Substitutions in an antibody Fv against a DUF4440 domain-containing protein

The target is a DUF4440 domain-containing protein from Gammaproteobacteria: MHSYNTRQNPDVVTRLLHPSFREVGRSGNRFDYEETLASLKGEANSAGLIHSQDYECIELEPYTQLLLYKSAWVDESCVISTFTQCSSIWVFTGQSWQMQYHQGTPCASFEFVSAVVG

Our starting Fv, with VH and VL each numbered sequentially: VH: EVQLVESGAEVKKPGSSVKVSCMASGGSISKDVFSWVRQAPGQGLEWMGGIIPRIGRTNYAQKFQGRVTITADASTSTVYMELSSLRSEDTAVYYCARIDYIQLPYFQLYFLDVWGQGTTVTVSS VL: QSALTQPASLSGSPGQSITISCSGSSSDIGSFLSVSWYQQHPGKAPKLIIYDVSKRPSGVSDRLSGSKSGTTASLTISGLQAEDEADYYCSSSAFNINFVFGGGTKLTVL

Here is the predicted structure of the unmutated complex.
């Protein structure tokens, strides 16, 4: 089989982010598409993962959806941090769904739960 | 390079349980993510559930909720799938697979990059 | 999660190109964020041949290519050969660990 470096894939970002992308980060600072791309070019590989749960998808319009969920960072040593309430707005461009907005708000820790999906 | 080696074929009676093991060689399972997929004779692939051993969390497909349990033992580098209340329609080949991912700023994109050889489970009266 | 629709069977002649479709719903974000393709020869485990729409794992022939447009992903095999005769499955996964498979396409090389 193969081994692939899955952490630095800027072509995936250009596929999934809308050119008008905006973010309000956990710090309260605002970021745009170009700032997000620049951040990824400077990012080193990380052995942690993003855990997410409690998804709710709300259709705002036929081709516009609001996605709500919780996230946290889990490092190599199983230390959990960066608990966040997340929202994102996704739009279908006729070719693909792209994220046009993301907001992360720091929140109190929450328990990770096993899920029934699908 | 990681390889997944599954336990041997099983013949079971209806109403019993089966527990299939999947040993990962060439690495530690505490850093990887794993999935179970089954395939009935002449049928397509059907996802059953997955596990993140690092945090001990599982996701189960709704169809199998209540009957499937997926666990991991890092000390033996082994992932398990147990299916209870077996019926004849549970006759299938059961595959374990490693989930690999593309990390993005807000989420991950997943795919199944390494597959075990499959374990045939036959449920018959 | 929405079902993914594939043709049940396709056939092609050696040397030709063939395209296998995988269709989902435009209202389901999960069915189009990431698409992977798996090849399965008789009696063998599935093998990843395409991930994230169009990326090939190391060791997979460049005769195999993936693409996506609208609500349809496509796997194209050019220069068709006898060893391409197999079952092909598309799959999607999005925000959480959850996989949906298409029904599979049996490709026959005549």
């Amino acid at each position: 089989m193969h081994s692939y470096n899955t952490r630095q894939n800027p072509d995936v970002v250009t596929r999934l982010l809308h050119p008008s992308f905006r973010e309000v980060g956990r710090s309260g600072n605002r970021f745009d598409y170009e700032e997000t791309l620049a951040s990824l070019k400077g990012e080193a590989n990380s052995a942690g993962l993003i855990h997410s749960q409690d998804y709710e998808c709300i259709e705002l319009e036929p081709y516009t959806q609001l996605l709500l969920y919780k996230s946290a960072w889990v490092d190599e040593s199983c230390v959990i941090s960066t608990f966040t309430q997340c929202s994102s707005i996704w739009v279908f461009t006729g070719q693909s769904w792209q994220m046009q907005y993301h907001q992360g708000t720091p929140c109190a820790s929450f328990e990770f739960v096993s899920a029934v999906v699908g | 390079e990681v390889q997944l080696v599954e336990s041997g074929a099983e013949v079971k009676k209806p109403g019993s349980s089966v527990k299939v093991s999947c040993m990962a060689s060439g690495g530690s399972i505490s850093k990887d993510v794993f999935s179970w997929v089954r395939q009935a004779p002449g049928q397509g692939l059907e996802w059953m559930g997955g596990i993140i051993p690092r945090i001990g969390r599982t996701n189960y497909a709704q169809k199998f909720q209540g009957r499937v349990t997926i666990t991991a033992d890092a000390s033996t580098s082994t992932v398990y799938m147990e299916l209870s209340s077996l019926r004849s329609e549970d006759t299938a080949v059961y595959y374990c697979a490693r989930i690999d991912y593309i990390q993005l700023p807000y989420f991950q994109l997943y795919f199944l990059d390494v597959w075990g050889q499959g374990t045939t489970v036959t449920v018959s009266s | 999660q929405s079902a993914l629709t594939q043709p049940a069977s396709l056939s092609g002649s050696p040397g030709q190109s063939i395209t296998i479709s995988c269709s989902g719903s435009s209202s389901d974000i999960g069915s189009f964020l990431s698409v992977s393709w798996y090849q399965q020869h008789p009696g063998k485990a599935p093998k990843l041949i395409i991930y994230d729409v169009s990326k090939r794992p190391s060791g997979v022939s460049d005769r195999l290519s993936g693409s996506k447009s609208g609500t349809t992903a496509s796997l194209t095999i050019s220069g068709l050969q006898a060893e391409d005769e197999a079952d092909y499955y598309c799959s999607s996964s999005a925000f959480n660990i959850n996989f949906v498979f298409g029904g599979g396409t049996k490709l026959t090389v005549l």

Every statement about binding here comes from a prediction, and the structures too are computed rather than measured.

Mutant 1. VL L33Y, compared with the starting design, our first incumbent, produces much looser predicted binding. In CDR-L1, the leucine rests against target W90 while its backbone hydrogen-bonds to target R15. The tyrosine keeps no stable contact, and although VL S31 and F32 pick up some packing, backbone hydrogen bonds disappear elsewhere. This spot probably suits a compact aliphatic side chain better than a large ring with a polar tip. We keep the leucine.

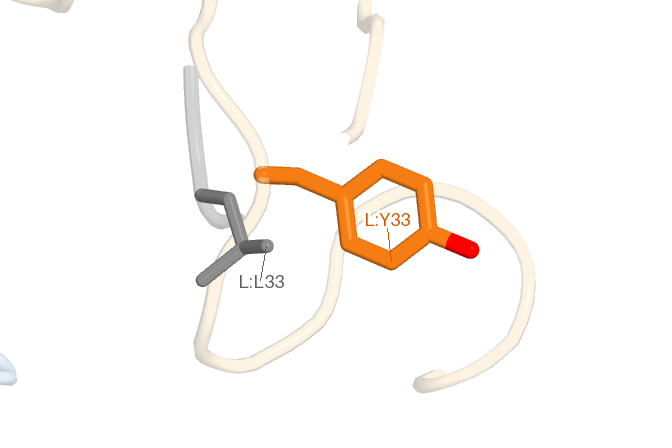
VL L33Y, with the old binder laid onto the new pose, has its old side chain in gray and its new one in orange, while target residues, otherwise blue, are too distant to be drawn. Each close-up shows one of several predicted models, with close polar atoms joined by dashes; the discussion ignores those that don't recur across predictions.

Mutant 2. With VH R57I, VH T58P and VL S31G, predicted engagement with the target fades sharply. In CDR-H2, isoleucine still touches target F112 and V113 but lacks the arginine's hydrogen bond to the F112 backbone. Proline, with neither a hydroxyl nor a backbone NH, gives up the threonine's side-chain bond to target S114 and its backbone pairing with target A115. The glycine in CDR-L1 gains a backbone bond to target W97, and the pose shifts. The lost hydrogen bonds are a plausible cause, but we cannot separate the three substitutions. None is kept.

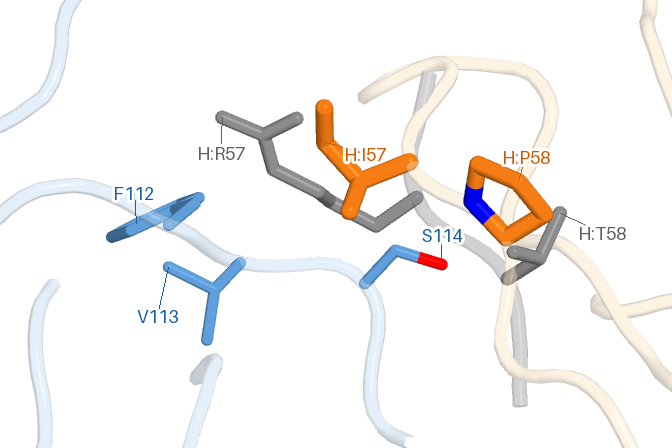
VH R57I and T58P are shown with target F112, V113 and S114.

Mutant 3. The change is VL V53A, and the modelled hold on the target is neither tighter nor looser. This CDR-L2 valine only grazes target R15, and alanine has no lasting contact. Some contacts rearrange elsewhere, but the valine itself seems to contribute little. The incumbent stays.

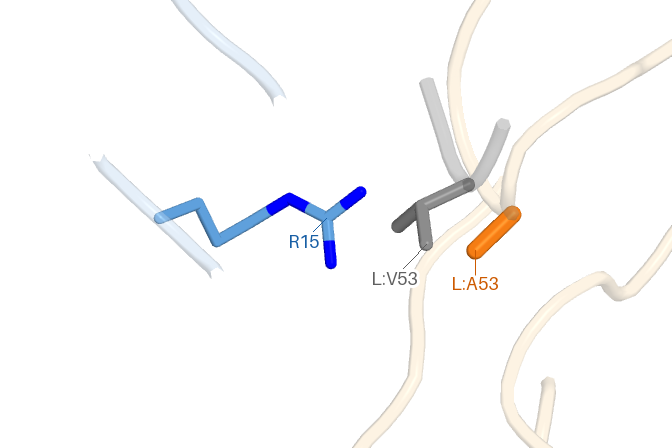
VL V53A is shown with target R15.

Mutant 4. On VL P57R, predicted binding stays about where it is. Neither proline nor arginine engages the target steadily from this part of CDR-L2, so the added charge apparently finds no partner. We leave this substitution behind.

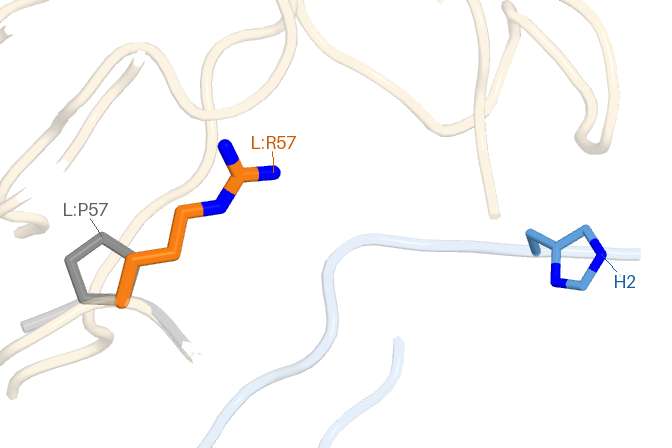
VL P57R is shown with target H2.

Mutant 5. VH Y106R, VH D113E and VL Y51D, compared with the incumbent, produce looser predicted binding. Of these positions, only VH 106 in CDR-H3 has stable target contacts. Its tyrosine lies against target F21, E23, M99 and H102 and hydrogen-bonds to E23. Arginine retains just H102, forming no salt bridge with E23 despite its charge. Losing the ring from this largely hydrophobic site is the likeliest explanation, though the other substitutions could act indirectly. The incumbent is unchanged.

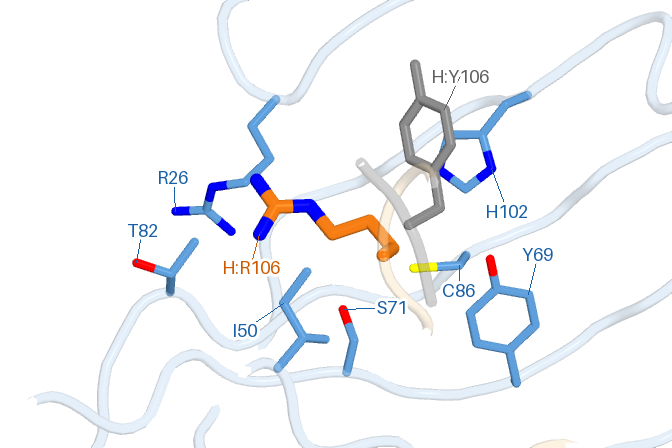
VH Y106R is shown with target residues including R26, I50, Y69 and H102.

Mutant 6. The VH V114P mutant's engagement is expected to remain roughly steady. This position, at the end of CDR-H3, makes no persistent target contact before or after. VH R54 loses its packing against target L49, seemingly at little cost. The proline appears tolerated, but we do not carry it forward.

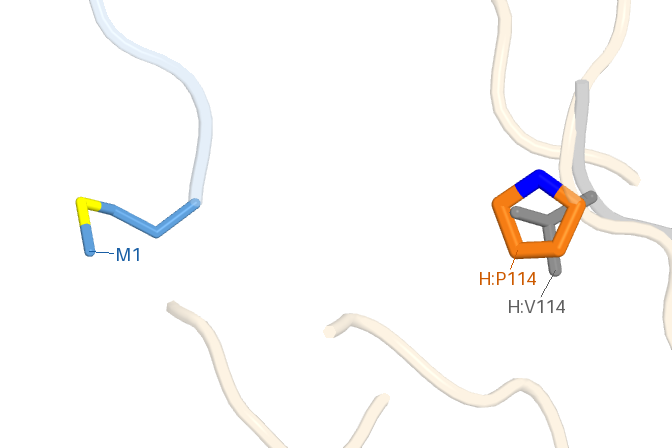
VH V114P is shown with target M1.

Mutant 7. The changes are VH T58D, I102G and Y106M, and the computed hold is far looser. In the incumbent, the threonine hydrogen-bonds to target S114 and A115, the isoleucine covers target V12, and the tyrosine fills the site around target F21 and M99. The mutant cannot be placed reliably on the target, so we have no new contacts to read. Added charge in CDR-H2, a more flexible CDR-H3 and the missing ring could each contribute. We discard all three.

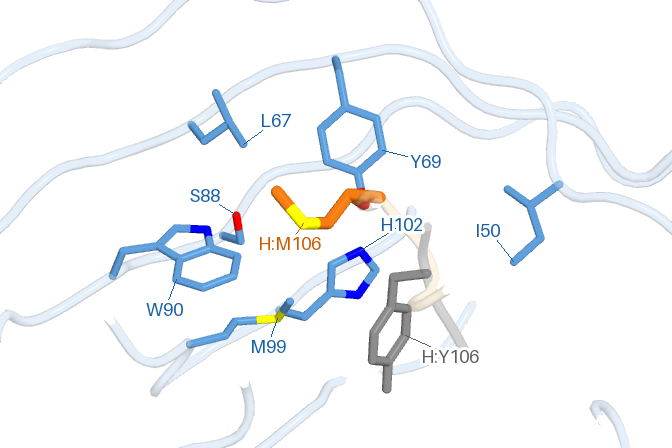
VH Y106M is shown with target residues including Y69, W90, M99 and H102.

Mutant 8. For VH Y101K, VH F107R and VL Y51N, predicted binding goes down steeply. VH F107 in CDR-H3 normally nestles against target L16, W90 and M99. VH Y101 only brushes the target, and the framework residue VL Y51 has no stable contact. Again there is no trustworthy pose. Putting a charge against that hydrophobic patch is a reasonable suspect, but it is not tested alone. The starting design remains the incumbent.

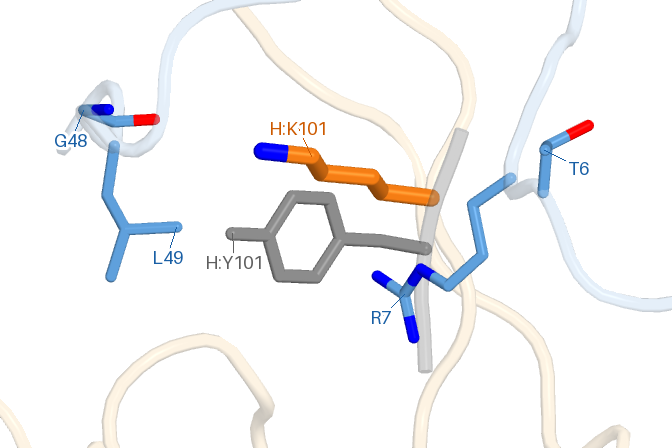
VH Y101K is shown with target T6, R7, G48 and L49.

Mutant 9. VL N96E, set against the incumbent, produces tighter predicted binding. The asparagine in CDR-L3 touches target Y55, and the longer glutamate keeps that contact while also reaching target V117. Meanwhile VH R57 gains hydrogen bonds to target Q53 and the V113 backbone, although some backbone bonds elsewhere are lost. The glutamate forms no salt bridge, so the benefit may come from its reach and the adjustments around it. This mutant becomes the incumbent.

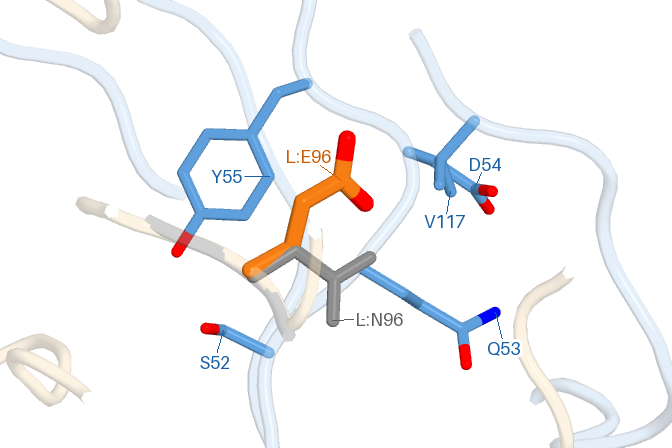
VL N96E is shown with target S52, Q53, D54, Y55 and V117.

Mutant 10. The VH L109Y mutant's modelled engagement fades badly. This CDR-H3 leucine only skims target V12, R15 and L16, yet with tyrosine no dependable pose emerges. Such light contacts do not explain so large a loss. Perhaps the ring has no room, or it disturbs the shape of the loop. The leucine stays.

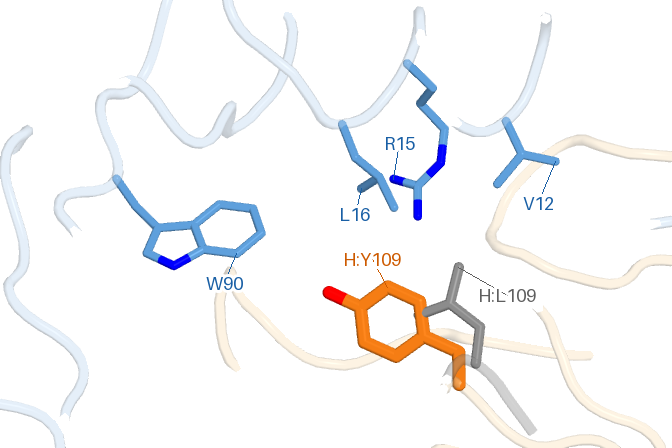
VH L109Y is shown with target V12, R15, L16 and W90.

Mutant 11. The change is VL S58R, and the predicted hold is about the same. The CDR-L2 serine has no stable contact, and arginine just reaches target M1. Elsewhere, the incumbent's polar links from VH R98 to target H2, and from VH D100 and Y101 to target R7, drop out, which suggests they matter little. We keep the incumbent.

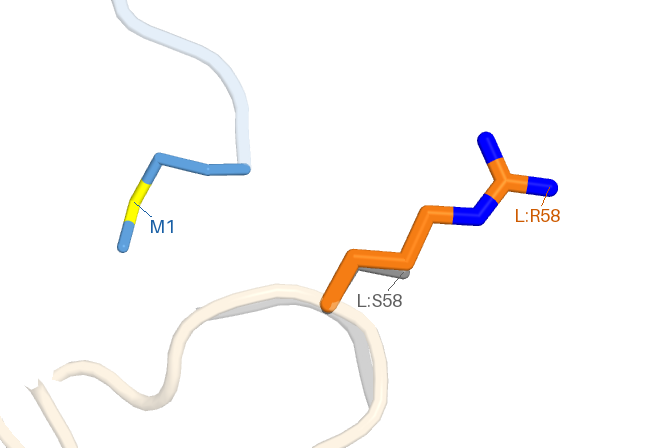
VL S58R is shown with target M1.

Mutant 12. On VH Y106W, predicted binding goes up. Tryptophan preserves the tyrosine's packing with target F21, M99 and H102, its hydrogen bond to target E23 and its backbone bond to target Y69, and it extends to target L17 and T36. Nearby, VH Q103 gains bonds to the target backbone at G48 and I50, while the links to target H2 and R7 drop out here too. The larger ring system probably fills the site better while still donating a hydrogen bond. It joins VL N96E in the new incumbent.

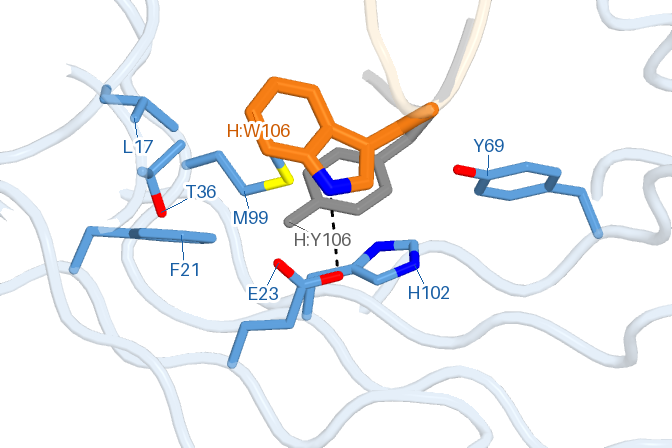
VH Y106W is shown with target L17, F21, E23, T36, Y69, M99 and H102.

Mutant 13. VH R57K, VH L104V and VL I29P, compared with the incumbent, produce tighter computed binding. Lysine keeps the arginine's packing against target H51, Q53, F112 and V113 and its bond to the V113 backbone, but loses the bond to Q53. Valine in CDR-H3 touches target V13 as well as V12. Proline in CDR-L1 adds target L67 to the isoleucine's contacts with Q65, W90 and W97. Broader hydrophobic packing may explain the gain, but no single substitution can take the credit. All three go forward.

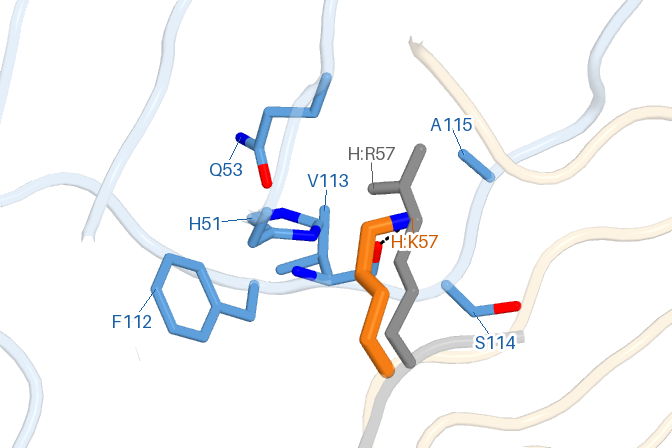
VH R57K is shown with target H51, Q53, F112, V113, S114 and A115.

Mutant 14. The VL F95W mutant's engagement is predicted to fade. In CDR-L3, phenylalanine sits among target Y55, L67, Y69 and W90, and tryptophan loses the contact with Y69. VL E96 regains its contact with target V117, but VL K68 comes close to target R15, bringing like charges together. The bigger ring may fit less well and nudge VL out of place. We keep the phenylalanine.

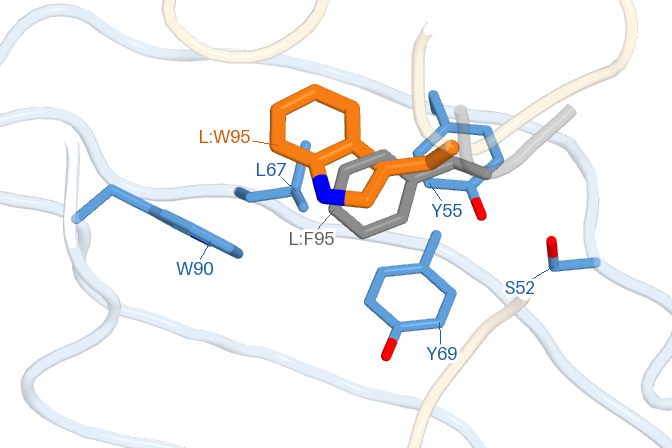
VL F95W is shown with target S52, Y55, L67, Y69 and W90.

The best design is therefore mutant 13, carrying VH R57K, L104V and Y106W with VL I29P and N96E. It is predicted to bind far better than the start, and its interface is modelled with confidence.

Here is its sequence: VH: EVQLVESGAEVKKPGSSVKVSCMASGGSISKDVFSWVRQAPGQGLEWMGGIIPRIGKTNYAQKFQGRVTITADASTSTVYMELSSLRSEDTAVYYCARIDYIQVPWFQLYFLDVWGQGTTVTVSS VL: QSALTQPASLSGSPGQSITISCSGSSSDPGSFLSVSWYQQHPGKAPKLIIYDVSKRPSGVSDRLSGSKSGTTASLTISGLQAEDEADYYCSSSAFEINFVFGGGTKLTVL

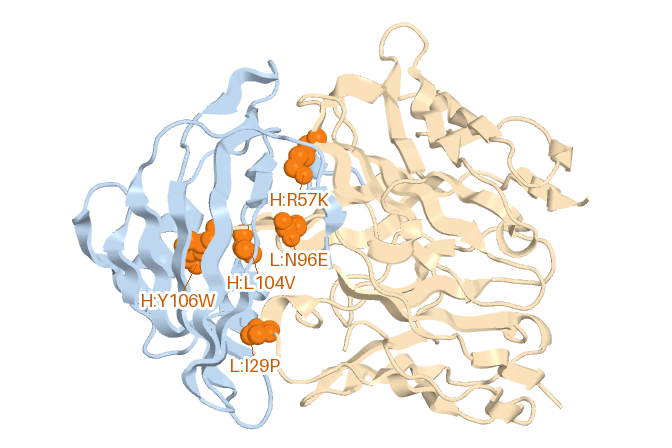
The whole final complex is shown with the target in pale blue, the binder in pale orange and the side chains that differ from the start as orange spheres.

So what does this target want? The predictions favor hydrophobic side chains sized to each site. At VH 106 that means a large aromatic that can also hydrogen-bond to target E23, with tryptophan the best tried. Around target W90, they favor phenylalanine at VL 95 and leucine at VL 33, accompanied in the best design by VH F107 and VL P29. At VL 96, beside target Y55, they prefer glutamate to asparagine.

The favored design also keeps its polar contacts. A long basic side chain at VH 57, threonine at VH 58 and the backbone of VH Y60 hydrogen-bond along target V113 to V117. VL D52 and K55 form salt bridges with target R15 and D11, respectively, though no mutant tests them.

The predictions argue against bulkier rings at VL 33, VL 95 and VH 109. Less directly, because these come in combinations, they discourage arginine at VH 106 or 107, removing the ring at VH 106 and replacing VH T58. Single substitutions at the peripheral positions VL 53, 57 and 58 and VH 114 offer no predicted gain.